The target is a SpoIIAA-like protein from Propionivibrio, with the sequence: MSYEITWESRGVFKKLSGYVSADEYGQSVDVVQTDARFDELRYIIVDATGITGDDFTGEKLDEIACLKHVAHRSNTQCPVAYIVTSGRLARMIMQATLSIRKLMTIAIFPSVEDARHWFLALRHGTAHR

The starting design is an 82-residue minibinder: GKTLDEHADEVVELLKQGKYKDALFRLADIFGSLNIPQAEELAEILKAKAEENGFADFPVDKIYNWYKIVEERRLKKAGLIN

Structure prediction before any mutation:
Amino acid sequence: MSYEITWESRGVFKKLSGYVSADEYGQSVDVVQTDARFDELRYIIVDATGITGDDFTGEKLDEIACLKHVAHRSNTQCPVAYIVTSGRLARMIMQATLSIRKLMTIAIFPSVEDARHWFLALRHGTAHR
Amino acid sequence: GKTLDEHADEVVELLKQGKYKDALFRLADIFGSLNIPQAEELAEILKAKAEENGFADFPVDKIYNWYKIVEERRLKKAGLIN
Repeated sequence: MSYEITWESRGVFKKLSGYVSADEYGQSVDVVQTDARFDELRYIIVDATGITGDDFTGEKLDEIACLKHVAHRSNTQCPVAYIVTSGRLARMIMQATLSIRKLMTIAIFPSVEDARHWFLALRHGTAHR
Repeated sequence: GKTLDEHADEVVELLKQGKYKDALFRLADIFGSLNIPQAEELAEILKAKAEENGFADFPVDKIYNWYKIVEERRLKKAGLIN
């Protein structure tokens, strides 16, 4: 399975691994955003460190970012952290999320631990680097 | 405001200019300003115009279906539908 979704008490942890197509990644976004729990989520972690191959393109990721933009209308308090160690994926994610960062709180980290510290800082009203 | 036909023309014009990302987000924003029946009609108009202009692959239905899911959820929470 190219993605695994773990529902946590206040958020979602999504692990991507192996070959991940844009369709499969998009399906993983659909699963979270159509769930009745989505409106109560207060964070999403997308761990992309296990991806060994993909067919991602700028256009495919832009489409998925647009779907996230639509879903933001129903939950405006859900920061997203991408966990990425690939420079190529980091650049693609940065480019694809440019349009939604003005409304959504999004960041990229090299580790899950860094992302969890960031979420704690956001809950206390302070974002720190 | 703009008619549904004018909204569709605006999106197609962005596609003709090679502004694919802008077309996606403009359509999503237009849907957000409409009710579901209006958005459904716009989706049909836009699919026809996009196909006529060589943009049959533009994902109108995908964006519309997502808009509808979100909008129905918002309306239920507000007590406006059952």

The site is mostly helical. Binder helix 2 lies against the target stretch from Glu59 to His69 and reaches Ser99 and Ile100. Binder helix 4 meets the same central stretch as far as target Ser74, along with a region running from target Asp30 to Asp39. Nothing here is measured in an experiment: all structures and effects on binding are computed. Each step is compared with the parent sequence, the best design up to that point.

## Step 1: position 71

With aspartate in place of Glu71 in binder helix 4, predicted binding is weaker. The shorter side chain loses the salt bridge to target Arg73, which pairs with binder Asp29 instead. Aspartate also favors helices less than glutamate does, so the lost bridge need not be the cause. Glu71 stays.

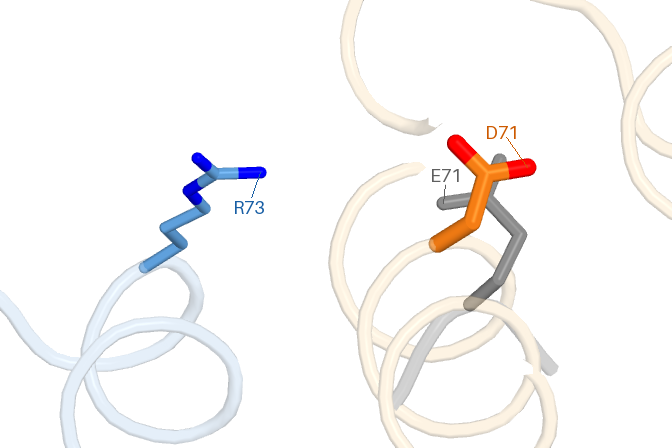
Aspartate in place of Glu71 near target Arg73, with the old side chain gray, the new one orange and the target blue. Only one of the repeated predictions is pictured each time, with dashes for its possible hydrogen bonds; the text goes by what most predictions agree on, which may be fewer bonds.

## Step 2: position 63

Leucine in place of Ile63 in helix 4 leaves predicted affinity about the same. Isoleucine only grazes target Cys66 and Leu67, whereas leucine rests against Cys66. The closer contact brings no net gain, and the mutation is dropped.

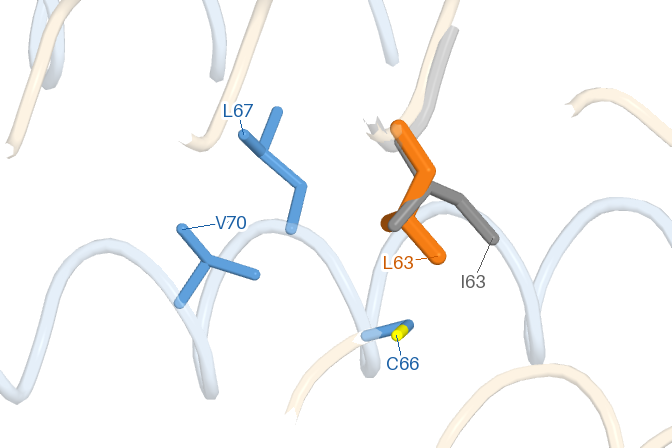
Leucine in place of Ile63, with target Cys66, Leu67 and Val70.

## Step 3: positions 28 and 71

Glycine in place of Ala28 in helix 2, together with glutamine in place of Glu71, ranks far worse and is discarded. Position 28 makes only glancing contact before and after, while neutral glutamine gives up the bridge to target Arg73. Glycine may loosen helix 2, where Tyr20, Lys21 and Leu24 all lose contacts, but the two effects cannot be separated.

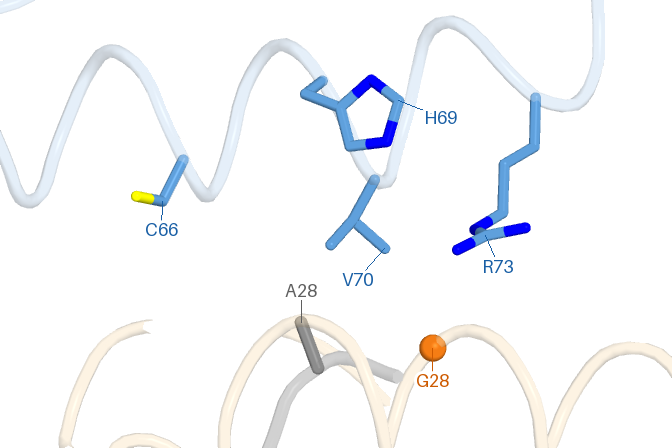
Glycine in place of Ala28, with target Cys66, His69, Val70 and Arg73.

## Step 4: positions 25 and 77

With leucine in place of Phe25 in helix 2 and histidine in place of Lys77 in helix 4, predicted affinity decreases sharply. The phenyl ring covers target Ala65, Cys66, His69, Ser99 and Ile100, of which leucine reaches only Cys66 and Ser99. Histidine trades a salt bridge with target Asp39 for a hydrogen bond and packing. Either change could be costly, and neither is kept.

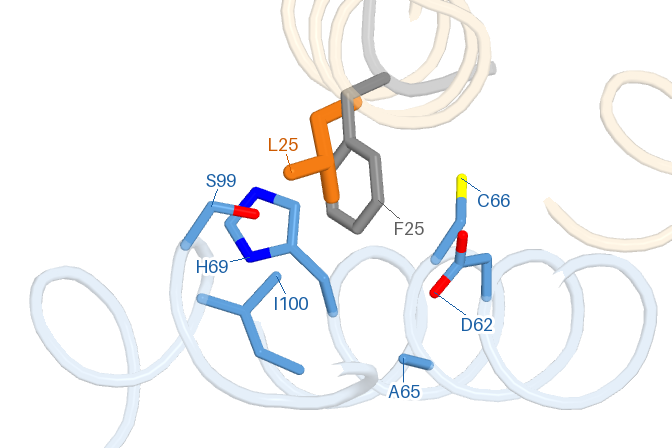
Leucine in place of Phe25, with target Ala65, Cys66, His69, Ser99 and Ile100.

## Step 5: position 70

Tryptophan in place of Val70 in helix 4 makes predicted binding much weaker. The binder's valine fits among target Val70, Ala71, Arg73 and Ser74. The indole keeps Ala71 and Ser74 and reaches target Phe38, but binder Asp29 and Glu71 lose their polar contacts. The ring is probably too bulky here, so valine remains.

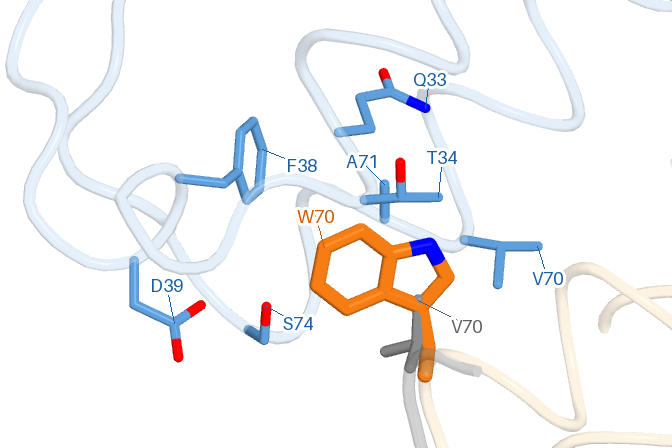
Tryptophan in place of binder Val70, with target Phe38, Val70, Ala71 and Ser74.

## Step 6: positions 28 and 77

Valine in place of Ala28 and methionine in place of Lys77 give lower predicted affinity. Valine settles against target Cys66 and Val70, while binder Phe25 and Asp29 lose contacts, which suggests crowding. Uncharged methionine cannot keep the salt bridge to target Asp39. The share of each is unknown, and the parent sequence stands.

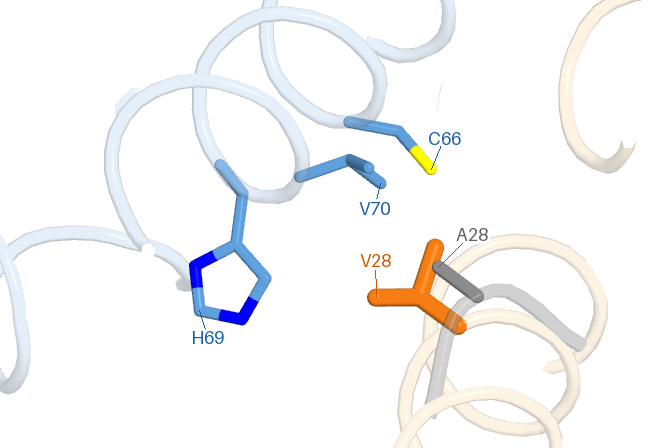
Valine in place of Ala28, with target Cys66, His69 and Val70.

## Step 7: position 74

With leucine in place of Arg74 in helix 4, predicted binding is improved. The binder's arginine lies against target Arg73 and Ser74, bringing two positive charges close together. Leucine touches the same residues without the charge, which plausibly relieves repulsion in this design. Binder Lys77 also gains a hydrogen bond to the backbone of target Ser74. Leu74 enters the parent sequence.

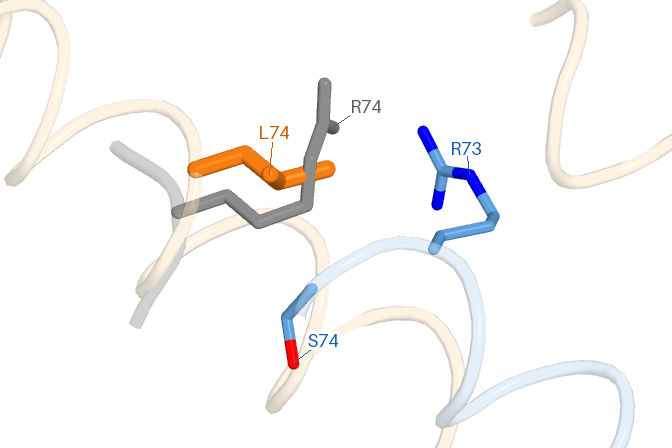
Leucine in place of Arg74, with target Arg73 and Ser74.

## Step 8: position 71

Methionine in place of Glu71 ranks about level with the parent sequence and is not adopted. It makes no lasting target contact, and target Arg73 again pairs with binder Asp29. The Glu71 salt bridge therefore appears dispensable here.

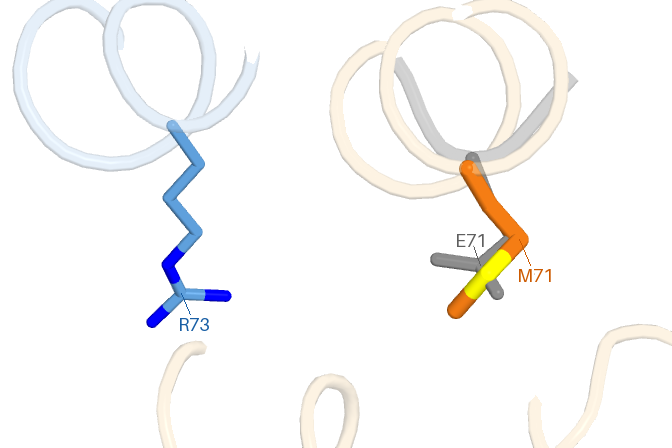
Methionine in place of Glu71, with target Arg73.

## Step 9: positions 71 and 73

With aspartate in place of Glu71 and tyrosine in place of Arg73, both in helix 4, predicted binding is greatly reduced. In the parent sequence, Glu71 pairs with target Arg73, and the binder's own Arg73 hydrogen-bonds to the backbone of target Gln33 and Thr34. The variant cannot be placed reliably on the target, so its contacts offer no explanation. Aspartate alone is unfavorable in step 1, and tyrosine's contribution is uncertain. Both are dropped.

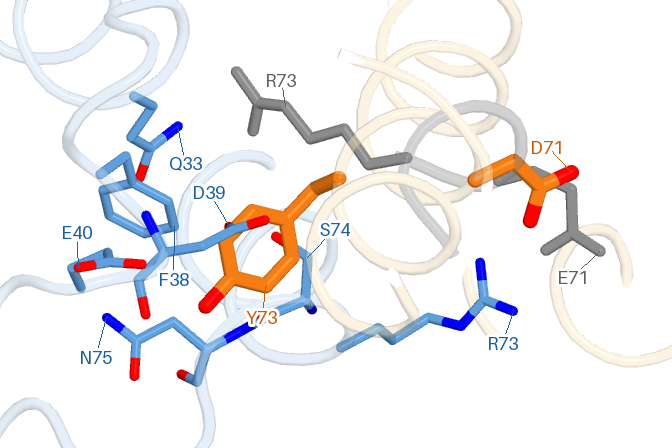
Tyrosine in place of binder Arg73 and aspartate in place of Glu71, laid onto the earlier design's pose, with target Gln33, Phe38, Asp39, Arg73 and Ser74.

## Step 10: position 70

Threonine in place of Val70 increases predicted affinity. In the current parent sequence the valine touches only target Val70, whereas threonine also meets target Ala71, Arg73 and Ser74. Binder Lys62 gains a salt bridge to target Asp30. Threonine is close to valine in size, and its hydroxyl may suit this partly polar patch, although no hydrogen bond from it is seen. Thr70 is carried forward.

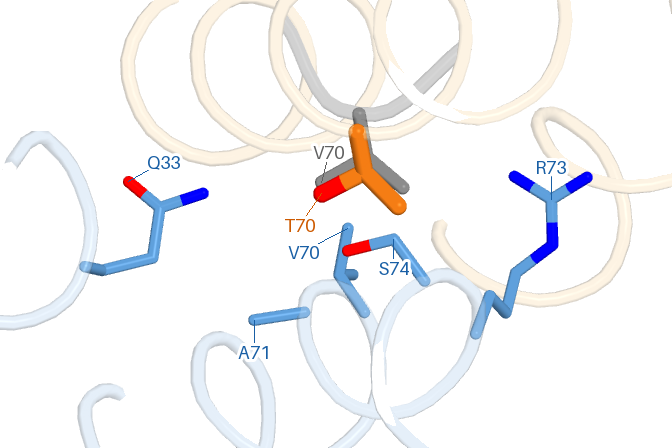
Threonine in place of binder Val70, with target Gln33, Val70, Ala71, Arg73 and Ser74.

## Step 11: positions 32 and 66

Alanine in place of Gly32 in helix 2, combined with glutamine in place of Trp66 in helix 4, gives stronger predicted binding. Alanine rests on target Arg73, which glycine scarcely reaches, and may also steady the helix. Tryptophan spreads over target Val29, Asp30, Gln33, Leu67 and Ala71 and hydrogen-bonds to Asp30. The smaller glutamine instead hydrogen-bonds to target Gln33 and lies against target Val70 and Ala71. Neither mutation can be credited alone, and both join the parent sequence.

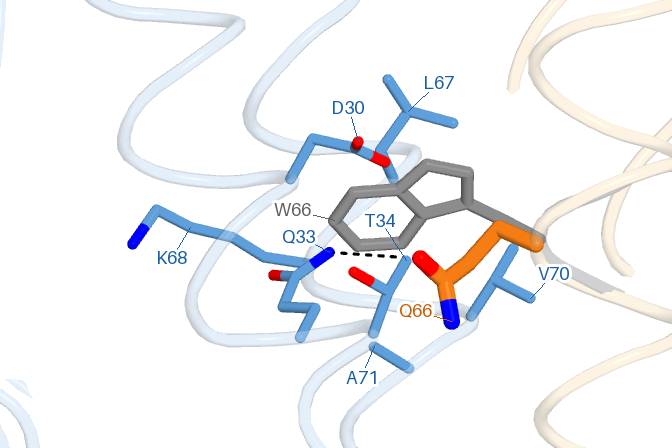
Glutamine in place of Trp66, with target Asp30, Gln33, Leu67, Val70 and Ala71.

## Step 12: position 74

With arginine in place of Leu74, reversing step 7, predicted binding is essentially unchanged. Both side chains contact target Arg73 and Ser74, and the like charges meet again with no clear penalty. Repulsion alone thus cannot explain step 7, and leucine's advantage seems to depend on the surrounding sequence. Leu74 is retained.

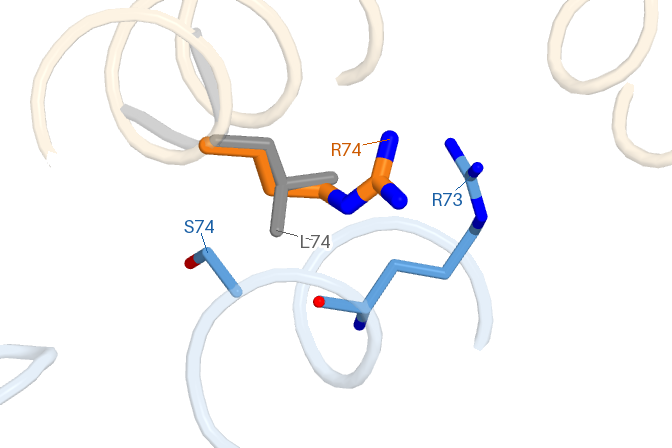
Arginine in place of Leu74, with target Arg73 and Ser74.

## Step 13: position 29

Threonine in place of Asp29 in helix 2 has little effect on predicted affinity. The hydrogen bond to target His69 disappears and nothing replaces it, suggesting that it contributes little. The parent sequence keeps Asp29.

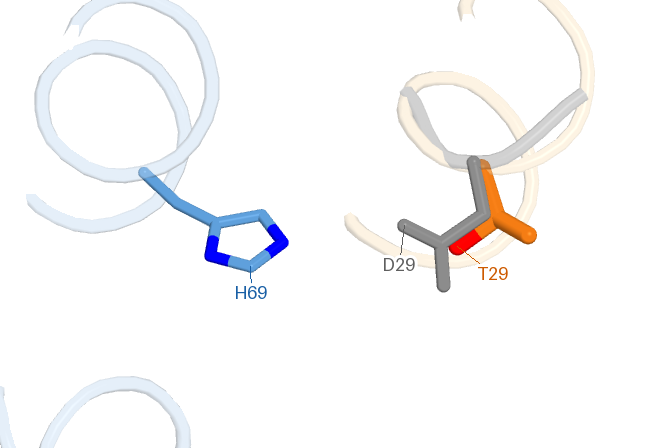
Threonine in place of Asp29, with target His69.

## Step 14: position 25

Isoleucine in place of Phe25 ranks about the same and is not carried forward. It holds target Cys66 and His69 but gives up Ala65, Ser99 and Ile100. The aromatic ring is apparently not required here, which cautions against blaming step 4 on its loss alone.

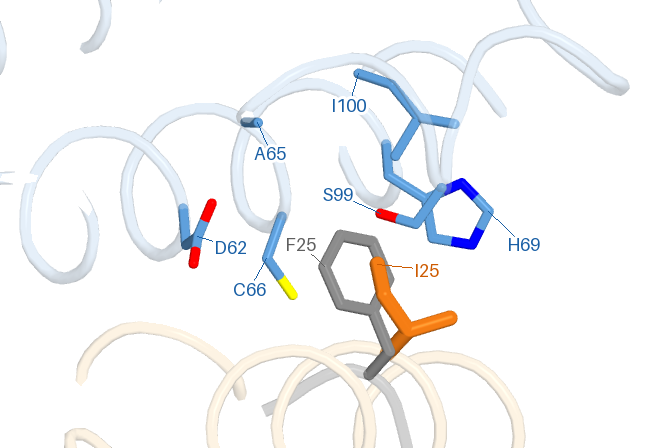
Isoleucine in place of Phe25, with target Ala65, Cys66, His69, Ser99 and Ile100.

## Step 15: position 20

With arginine in place of Tyr20 in helix 2, predicted affinity holds roughly steady. Arginine keeps tyrosine's contact with target Glu59, adds a hydrogen bond to its backbone and forms a salt bridge with target Glu63. The cost of removing water from these charges may cancel the gain. Tyr20 stays.

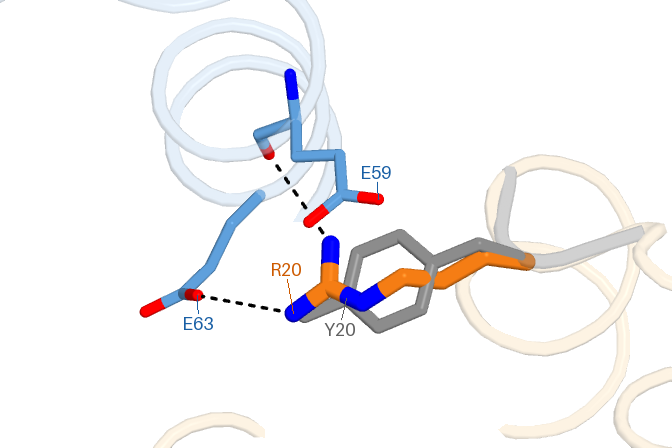
Arginine in place of Tyr20, with target Glu59 and Glu63.

## Step 16: position 71

Arginine in place of Glu71 leaves predicted binding much as it was. The salt bridge to target Arg73 is lost, and the new side chain finds no stable partner on the target. As in step 8, the bridge appears to matter little. The mutation is not kept.

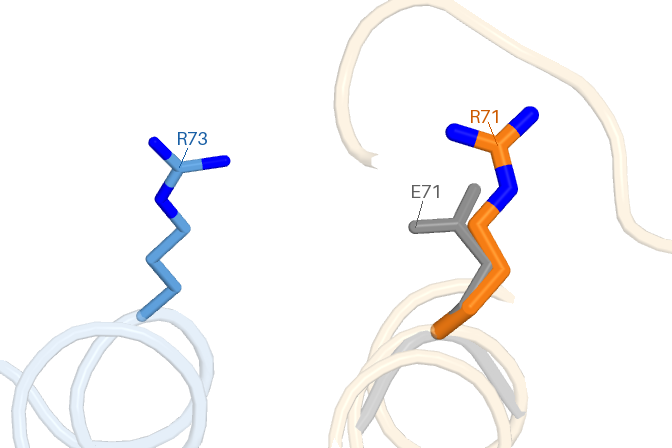
Arginine in place of Glu71, with target Arg73.

## The resulting design

The best design comes from step 11 and differs from the start by Ala32, Gln66, Thr70 and Leu74. It ranks far better than the starting design, and its interface is predicted with confidence.

Its sequence is: GKTLDEHADEVVELLKQGKYKDALFRLADIFASLNIPQAEELAEILKAKAEENGFADFPVDKIYNQYKITEERLLKKAGLIN

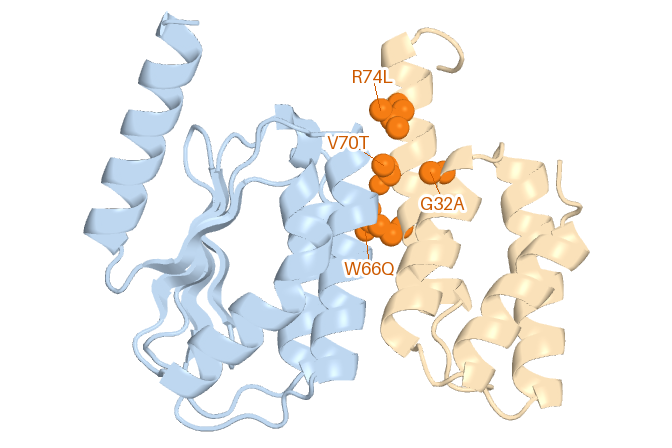
The whole final complex, with the target pale blue, the binder pale orange and side chains that differ from the start as orange spheres.

## What the predictions favor

Two binder helices carry the modelled interface. On helix 2, Leu24 and Phe25 cover the area around target Cys66, with either phenylalanine or isoleucine serving at position 25. On helix 4, Arg73 bonds to the target backbone from Gln33 to Asp35, while Lys62 and Lys77 pair with target Glu63 and Asp39.

Near target Val70 to Ser74, the predictions favor uncharged binder side chains of modest size: threonine at 70, alanine at 32 together with glutamine at 66, and, depending on context, leucine at 74. Binder positions 20, 29 and 63 tolerate the substitutions tried, and position 71 accepts methionine or arginine, so gaining or losing a polar contact is a poor guide by itself.

The predictions disfavor tryptophan at 70 and aspartate at 71. They also support keeping the binder's small Ala28 and its long, positive Arg73 and Lys77, although the evidence for these three comes only from paired mutations.